# Side-chain swaps in a minibinder against an IraD/Gp25-like protein

The target is an IraD/Gp25-like domain-containing protein from Clostridia.

Target sequence: MAQVKIEMSGTSTAAENIRRCLTILYGTPVGSVALDREFGLDWNFVDLPTEVAKAKMSAEIIGKTRKYEPRVMVQEVQWETSGEGELKPKVVIQIV

Starting binder sequence: NNDPLTFSEAEQIARAFFMIIAEAFKKASPEKVIREATPLFKELVEEDVELNKKIVKHMEKLAEENPEHREKFEKILKVYKEIIKEAEQ

A model of the two together, with the target as the first chain:
Amino acid sequence: MAQVKIEMSGTSTAAENIRRCLTILYGTPVGSVALDREFGLDWNFVDLPTEVAKAKMSAEIIGKTRKYEPRVMVQEVQWETSGEGELKPKVVIQIV
Amino acid sequence: NNDPLTFSEAEQIARAFFMIIAEAFKKASPEKVIREATPLFKELVEEDVELNKKIVKHMEKLAEENPEHREKFEKILKVYKEIIKEAEQ
């Protein structure tokens, strides 16, 4: 499972709370929370071409962030490759 | 929060799609890129037709602002619009 990096400035208590909430949101597989099956990210894109997978996850990250953490907006989703070819999203967050 | 400052979901997605697709055009033919993106567009449109109409409008603005990408983006956006039109029927 790919690890989502969060880039967000600020060290206030609110910023720290937001960072924790986003960490939980991005780290939770969708469907794993019984009381809210939509919470989390859908990582089910096995066998998709790489660029299609990036597009699908970018839309997922943006939509879920807006739904579950409305105190922020996604400025950008950047995509890095690891030395082993894994896709690593970096989500640039702005507190609004 | 539904105020105008949060209107940007479609714009956020459109910018992400634009960057990813532009990079894909550097690595593959427009025909291949369009063929591979089509199932994703169909999936997204089935989930929320109105959001995807807004995404397309923002992508059109981005293509207009970036003339070096205009021709290829006109092709892929024409396909995206056709998918939206079919879903509205």

All structures and binding outcomes here are computed predictions, not measurements.

## 1. E43F

Q: Is the E43F variant predicted to bind worse than the starting design?

A: Yes, far worse. E43, on the binder's second helix, forms a salt bridge with target K56. Phenylalanine has no charge to offer that lysine, which may explain the loss, though the variant cannot be placed reliably on the target.

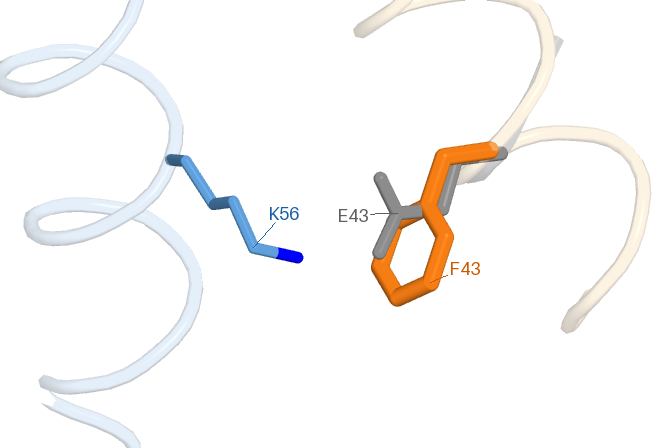
E43F beside target K56, with the old side chain gray, the new one orange and the target's residues blue. Only one of the repeated predictions is pictured each time, with dashes for its possible hydrogen bonds; the discussion ignores those that don't recur across predictions.

## 2. F17I

Q: Is predicted binding worse or better with F17I?

A: Much worse. F17, on the binder's first helix, rests against target A55 and A59. These small alanines probably leave room for a broad ring that isoleucine cannot fill, but no dependable binding arrangement emerges to confirm this.

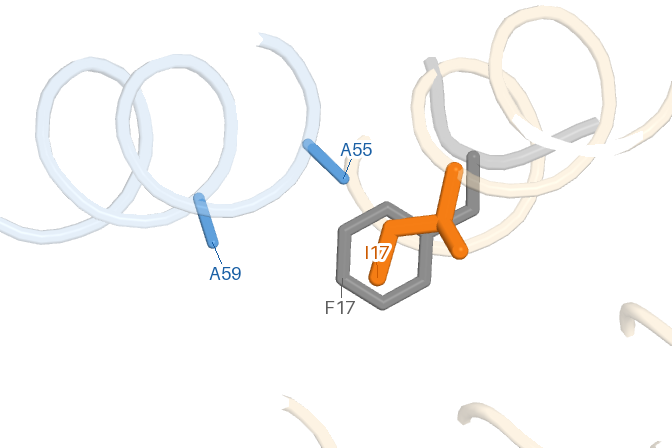
F17I with target A55 and A59.

## 3. K27H

Q: Does K27H weaken or strengthen modelled binding?

A: It weakens it. K27, on the binder's first helix, makes a salt bridge with target E51. Histidine is shorter and mostly uncharged, so it is probably a poorer partner for glutamate. The variant's placement is uncertain, and the starting design remains the running best.

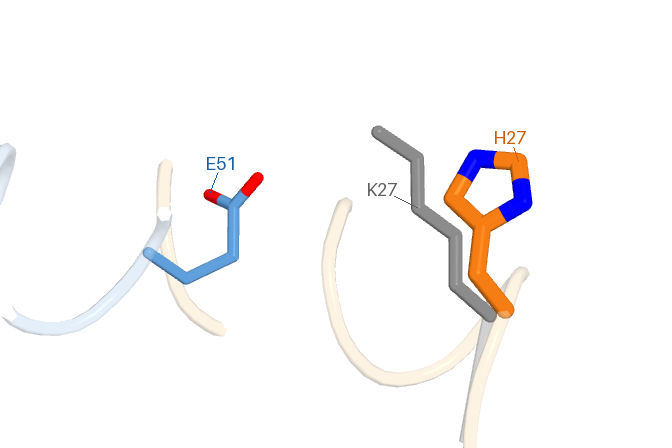
K27H with target E51.

## 4. F7M

Q: Is predicted binding impaired by F7M?

A: Not at all; it is greatly enhanced. F7, in the binder's opening loop, only grazes target R66, whereas M7 settles against target strand residues M73 and Q75. Flexible methionine seems to reach a surface that the rigid ring misses. Binder K27 also ends up near the similarly charged target K54. This variant becomes the running best.

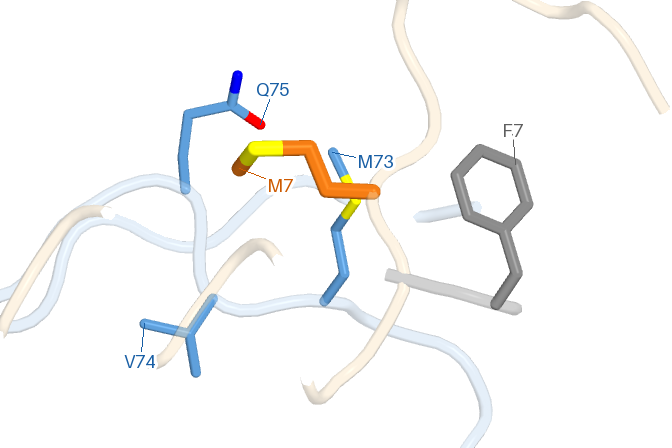
F7M with target M73, V74 and Q75, the old binder laid onto the new pose.

## 5. E43R

Q: Briefly, what does E43R do to predicted binding?

A: It impairs it severely. The swap puts a positive charge where binder E43 pairs with target K56, and no trustworthy complex results. Repulsion may contribute, but neutral phenylalanine also fares badly here, so the lost salt bridge is the likelier common cause.

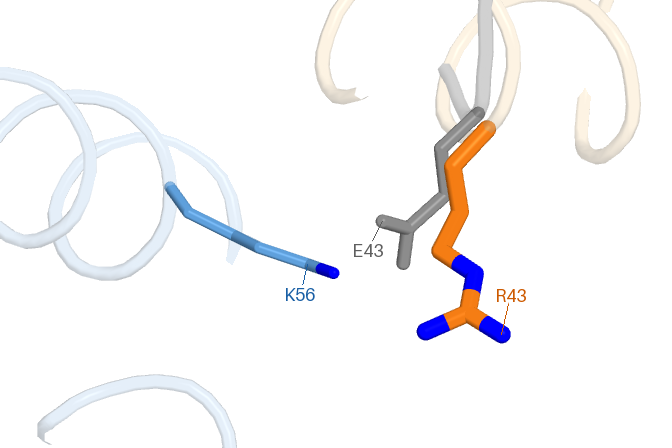
E43R with target K56.

## 6. P4I, F17L, F18Y and R35K

Q: Do P4I, F17L, F18Y and R35K together bring stronger predicted binding than the running best?

A: No, predicted binding weakens sharply, and the binder's placement becomes unclear. Of the replaced residues, only F17 has steady contacts, with target A55 and A59. Step 2 makes the loss of its ring a reasonable suspect, but this variant does not isolate it.

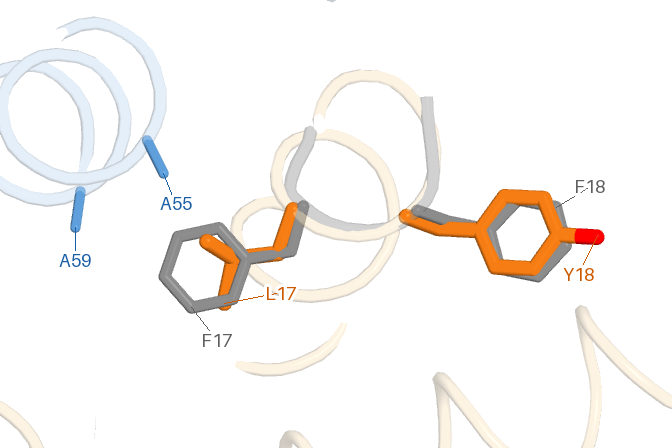
F17L and F18Y with target A55 and A59, the variant laid onto the earlier design's pose.

## 7. T6M

Q: Is the T6M variant expected to bind worse than the running best?

A: No, they are comparable. In the running best, binder loop residue T6 only brushes target M73, and methionine does the same. Binder K27 is no longer close to target K54, with no evident benefit. The swap is not kept.

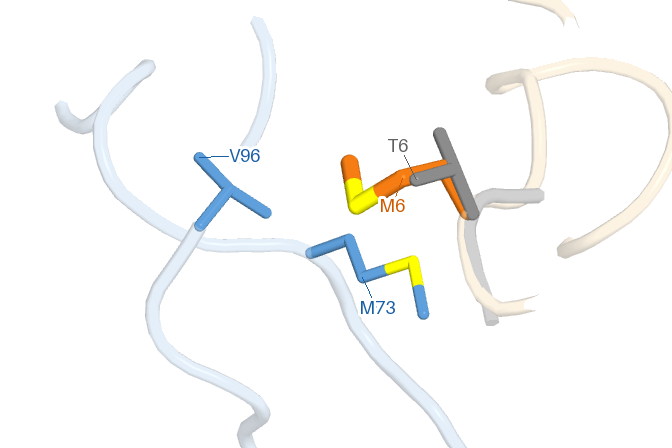
T6M with target M73 and V96.

## 8. I20H

Q: Is computed binding worse or better with I20H?

A: Far worse. I20, on the binder's first helix, lies against target E51, K54 and A55. Histidine keeps those neighbours and adds a hydrogen bond to E51, which binder E23 now touches too.

Elsewhere, binder M7 loses target M73 and Q75, binder Q12 loses its packing against target V74, and binder E43 nears the similarly charged target D42. The polar ring may shift the whole binder, costing more than a hydrogen bond repays.

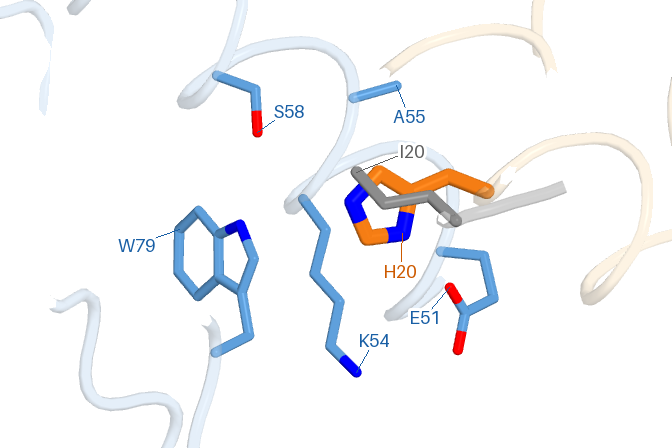
I20H with target E51, K54, A55, S58 and W79.

## 9. T6F, M7T, A24N and L40V

Q: Do T6F, M7T, A24N and L40V weaken or strengthen predicted binding?

A: They weaken it greatly, leaving no reliable model of the complex. In the running best, binder M7 meets target M73 and Q75, binder A24 meets target E51, and binder L40 covers target V52, A55 and K56, while binder T6 is marginal. Shorter side chains at positions 7 and 40 could give up packing, but the blame cannot be assigned to any one swap.

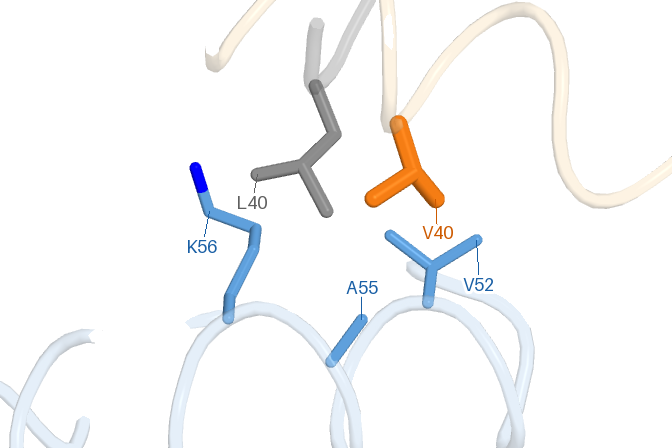
L40V with target V52, A55 and K56.

## 10. I13F, A16H, F17L and E36Y

Q: Is modelled binding impaired by I13F, A16H, F17L and E36Y?

A: Yes, heavily. Before the swaps, binder I13 sits against target A59 and I62, binder A16 skims target S58 and I62, binder F17 covers target A55 and A59, and binder E36 meets target P49. Rings at positions 13 and 16 might crowd the target helix, and the F17 ring is again missing. With no convincing placement, these remain guesses.

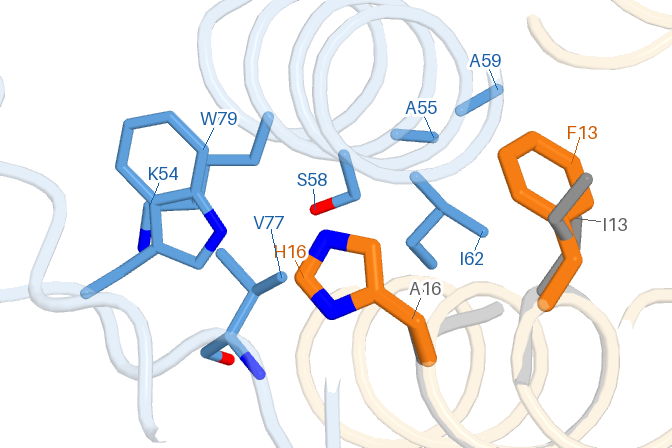
I13F and A16H with target K54, A55, S58, A59, I62, V77 and W79, the variant laid onto the earlier design's pose.

## 11. M19N

Q: In brief, how does M19N affect predicted binding?

A: It impairs it. M19, on the binder's first helix, lightly touches target E76, while the shorter asparagine makes no lasting contact. Binder K27 also leaves the vicinity of target K54. These small changes do not clearly explain the result; asparagine's poor fit in helices may contribute.

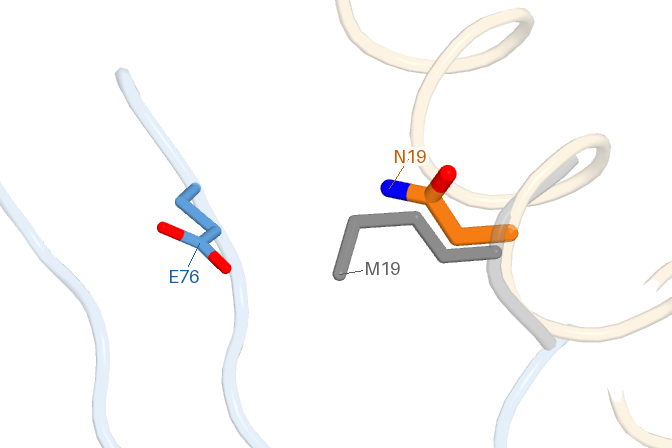
M19N with target E76.

## 12. E9Q

Q: Does E9Q bring stronger computed binding than the running best?

A: No, the two are about level. E9, on the binder's first helix, both leans against target R66 and forms a salt bridge with it. Glutamine keeps the packing without the charge, suggesting that this bridge adds little. E9 stays.

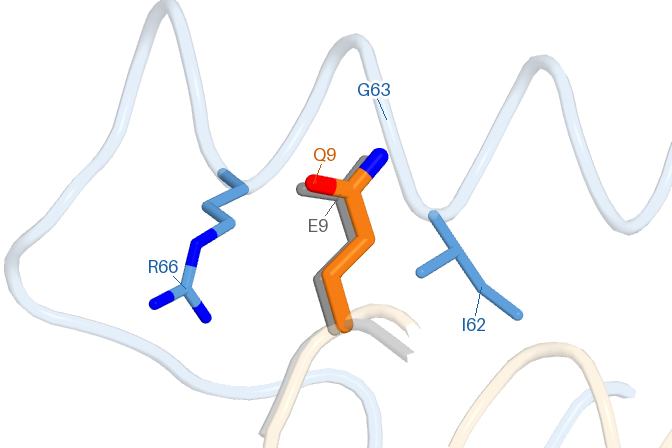
E9Q with target I62, G63 and R66.

## 13. D3N, T6N, M19K and K72L

Q: Is the variant with D3N, T6N, M19K and K72L predicted to bind worse than the running best?

A: No, better. Binder K19 forms a salt bridge with target E76, which methionine only brushes. Binder N6 grazes target V96 as well as M73, while binder positions 3 (loop) and 72 (fourth helix) have no steady contact before or after. The new charge pair is a plausible cause, though it is not tested alone. All four swaps enter the running best.

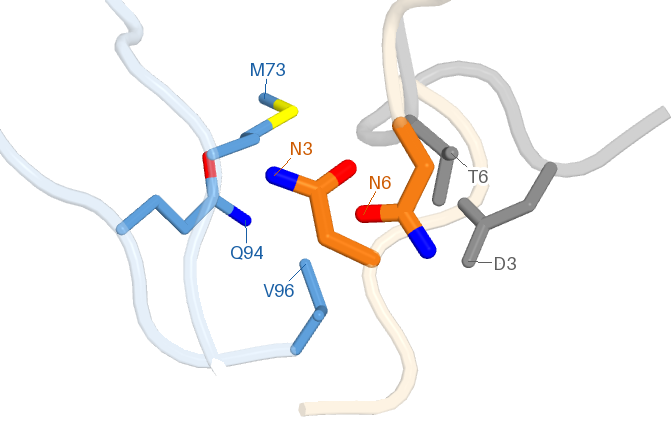
T6N and D3N with target M73, Q94 and V96.

## 14. L40Y

Q: Is expected binding worse or better with L40Y?

A: Much worse. Like leucine, tyrosine at this spot on the binder's second helix contacts target V52, A55 and K56, and it adds a hydrogen bond to the A55 backbone. The contacts do not explain the loss, though the larger, more polar side chain may fit less comfortably.

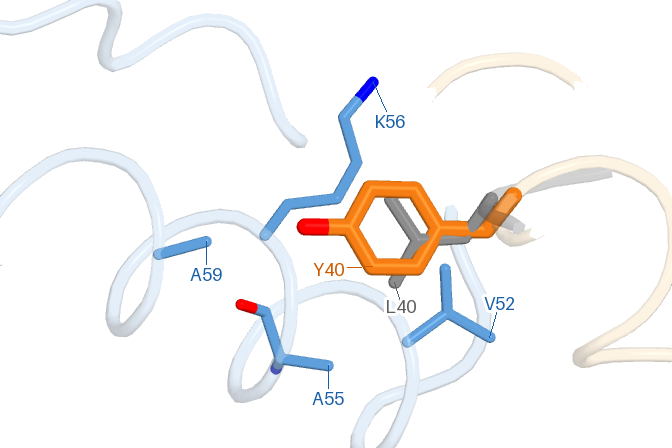
L40Y with target V52, A55, K56 and A59.

## 15. A37F

Q: Does A37F weaken or strengthen predicted binding?

A: It strengthens it. A37, on the binder's second helix, hardly reaches target V52, whereas phenylalanine lies against target E51, V52 and A55. The ring probably fills spare room and buries nonpolar surface. The swap joins the running best.

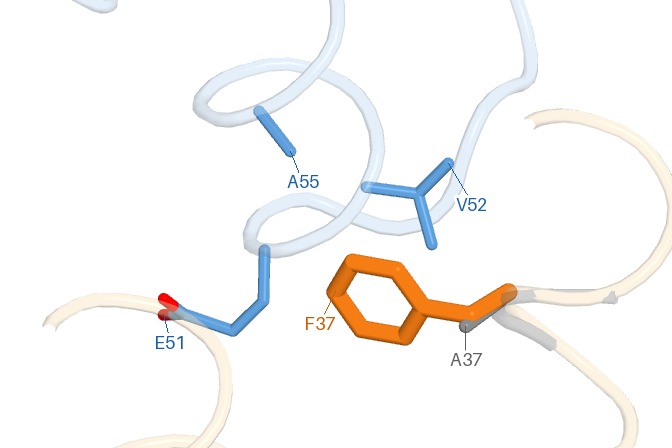
A37F with target E51, V52 and A55.

## 16. P4K, L5M, N6V and A24L

Q: Is computed binding impaired by P4K, L5M, N6V and A24L?

A: No, it is roughly preserved. In the binder's loop, V6 gains closer contact with target V96, while position 4 loses its light touch on target M73 and position 5 loses those on target Q94 and V96. Binder L24 meets target E51 as alanine does, but binder F37 loses that contact, and binder K27 is no longer near target K54. Gains and losses may cancel, and none of these swaps is kept.

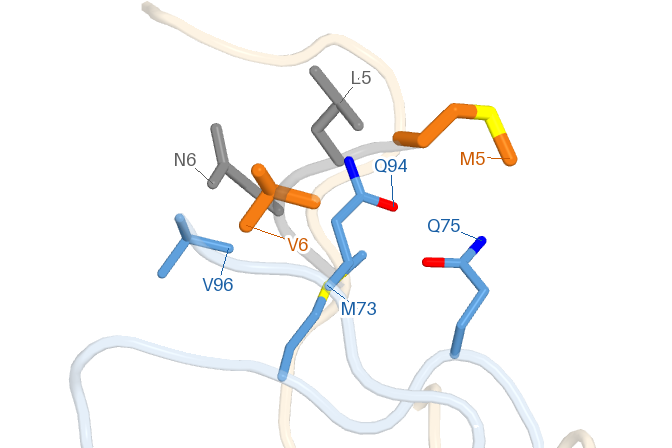
N6V and L5M with target M73, Q75, Q94 and V96.

## 17. N3R

Q: Briefly, what does N3R do to predicted binding?

A: It has no clear effect. Neither asparagine nor arginine at this binder loop position holds a contact with the target, so the added charge apparently finds no partner. N3 stays.

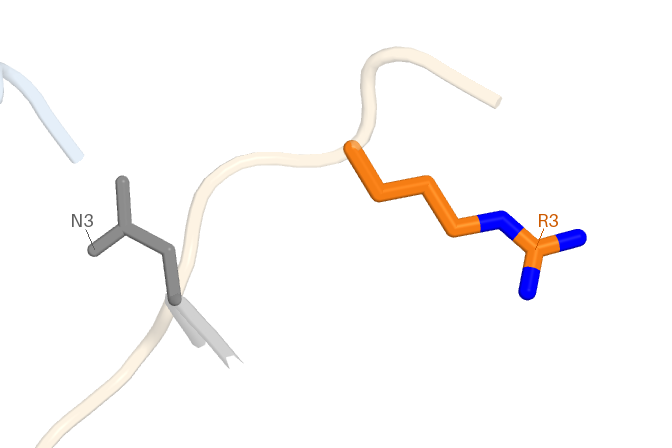
N3R with the old binder laid onto the new pose and no target residue near enough to draw.

## What this target wants from a binder

The best design overall carries D3N, T6N, F7M, M19K, A37F and K72L. It is predicted to bind far better than the start, with a confidently modelled interface.

Final binder sequence: NNNPLNMSEAEQIARAFFKIIAEAFKKASPEKVIREFTPLFKELVEEDVELNKKIVKHMEKLAEENPEHRELFEKILKVYKEIIKEAEQ

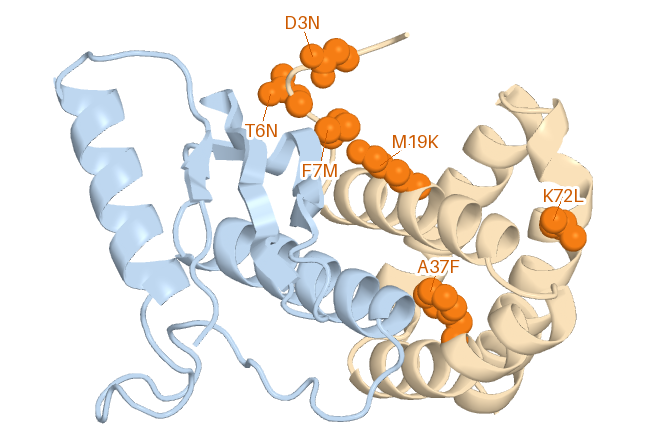
The whole final complex, with the target pale blue, the binder pale orange and side chains that differ from the start as orange spheres.

The predictions favor hydrophobic cover for the target's helical face from E51 to I62, supplied by binder I13, F17, I20, F37 and L40. Shape appears to matter: phenylalanine is preferred to isoleucine at 17 and to alanine at 37, whereas aliphatic side chains beat the polar rings tried at 20 and 40. At the target's strand, they favor binder M7 against M73 and Q75. Nearby, binder Q12 hydrogen-bonds to the backbone of target V74, though no swap tests it.

Around this core, the predictions favor complementary charges: binder E43 for target K56, binder K27 for target E51 and, less certainly, binder K19 for target E76. The charge on binder E9 seems dispensable, and binder loop positions 3 to 6 tolerate several changes.

They argue against removing the charge at binder position 43 or 27, giving up the ring at 17, or placing asparagine at 19. They also disfavor trading a well-fitting hydrophobic residue for a polar ring at 20 or 40, even when it adds a hydrogen bond.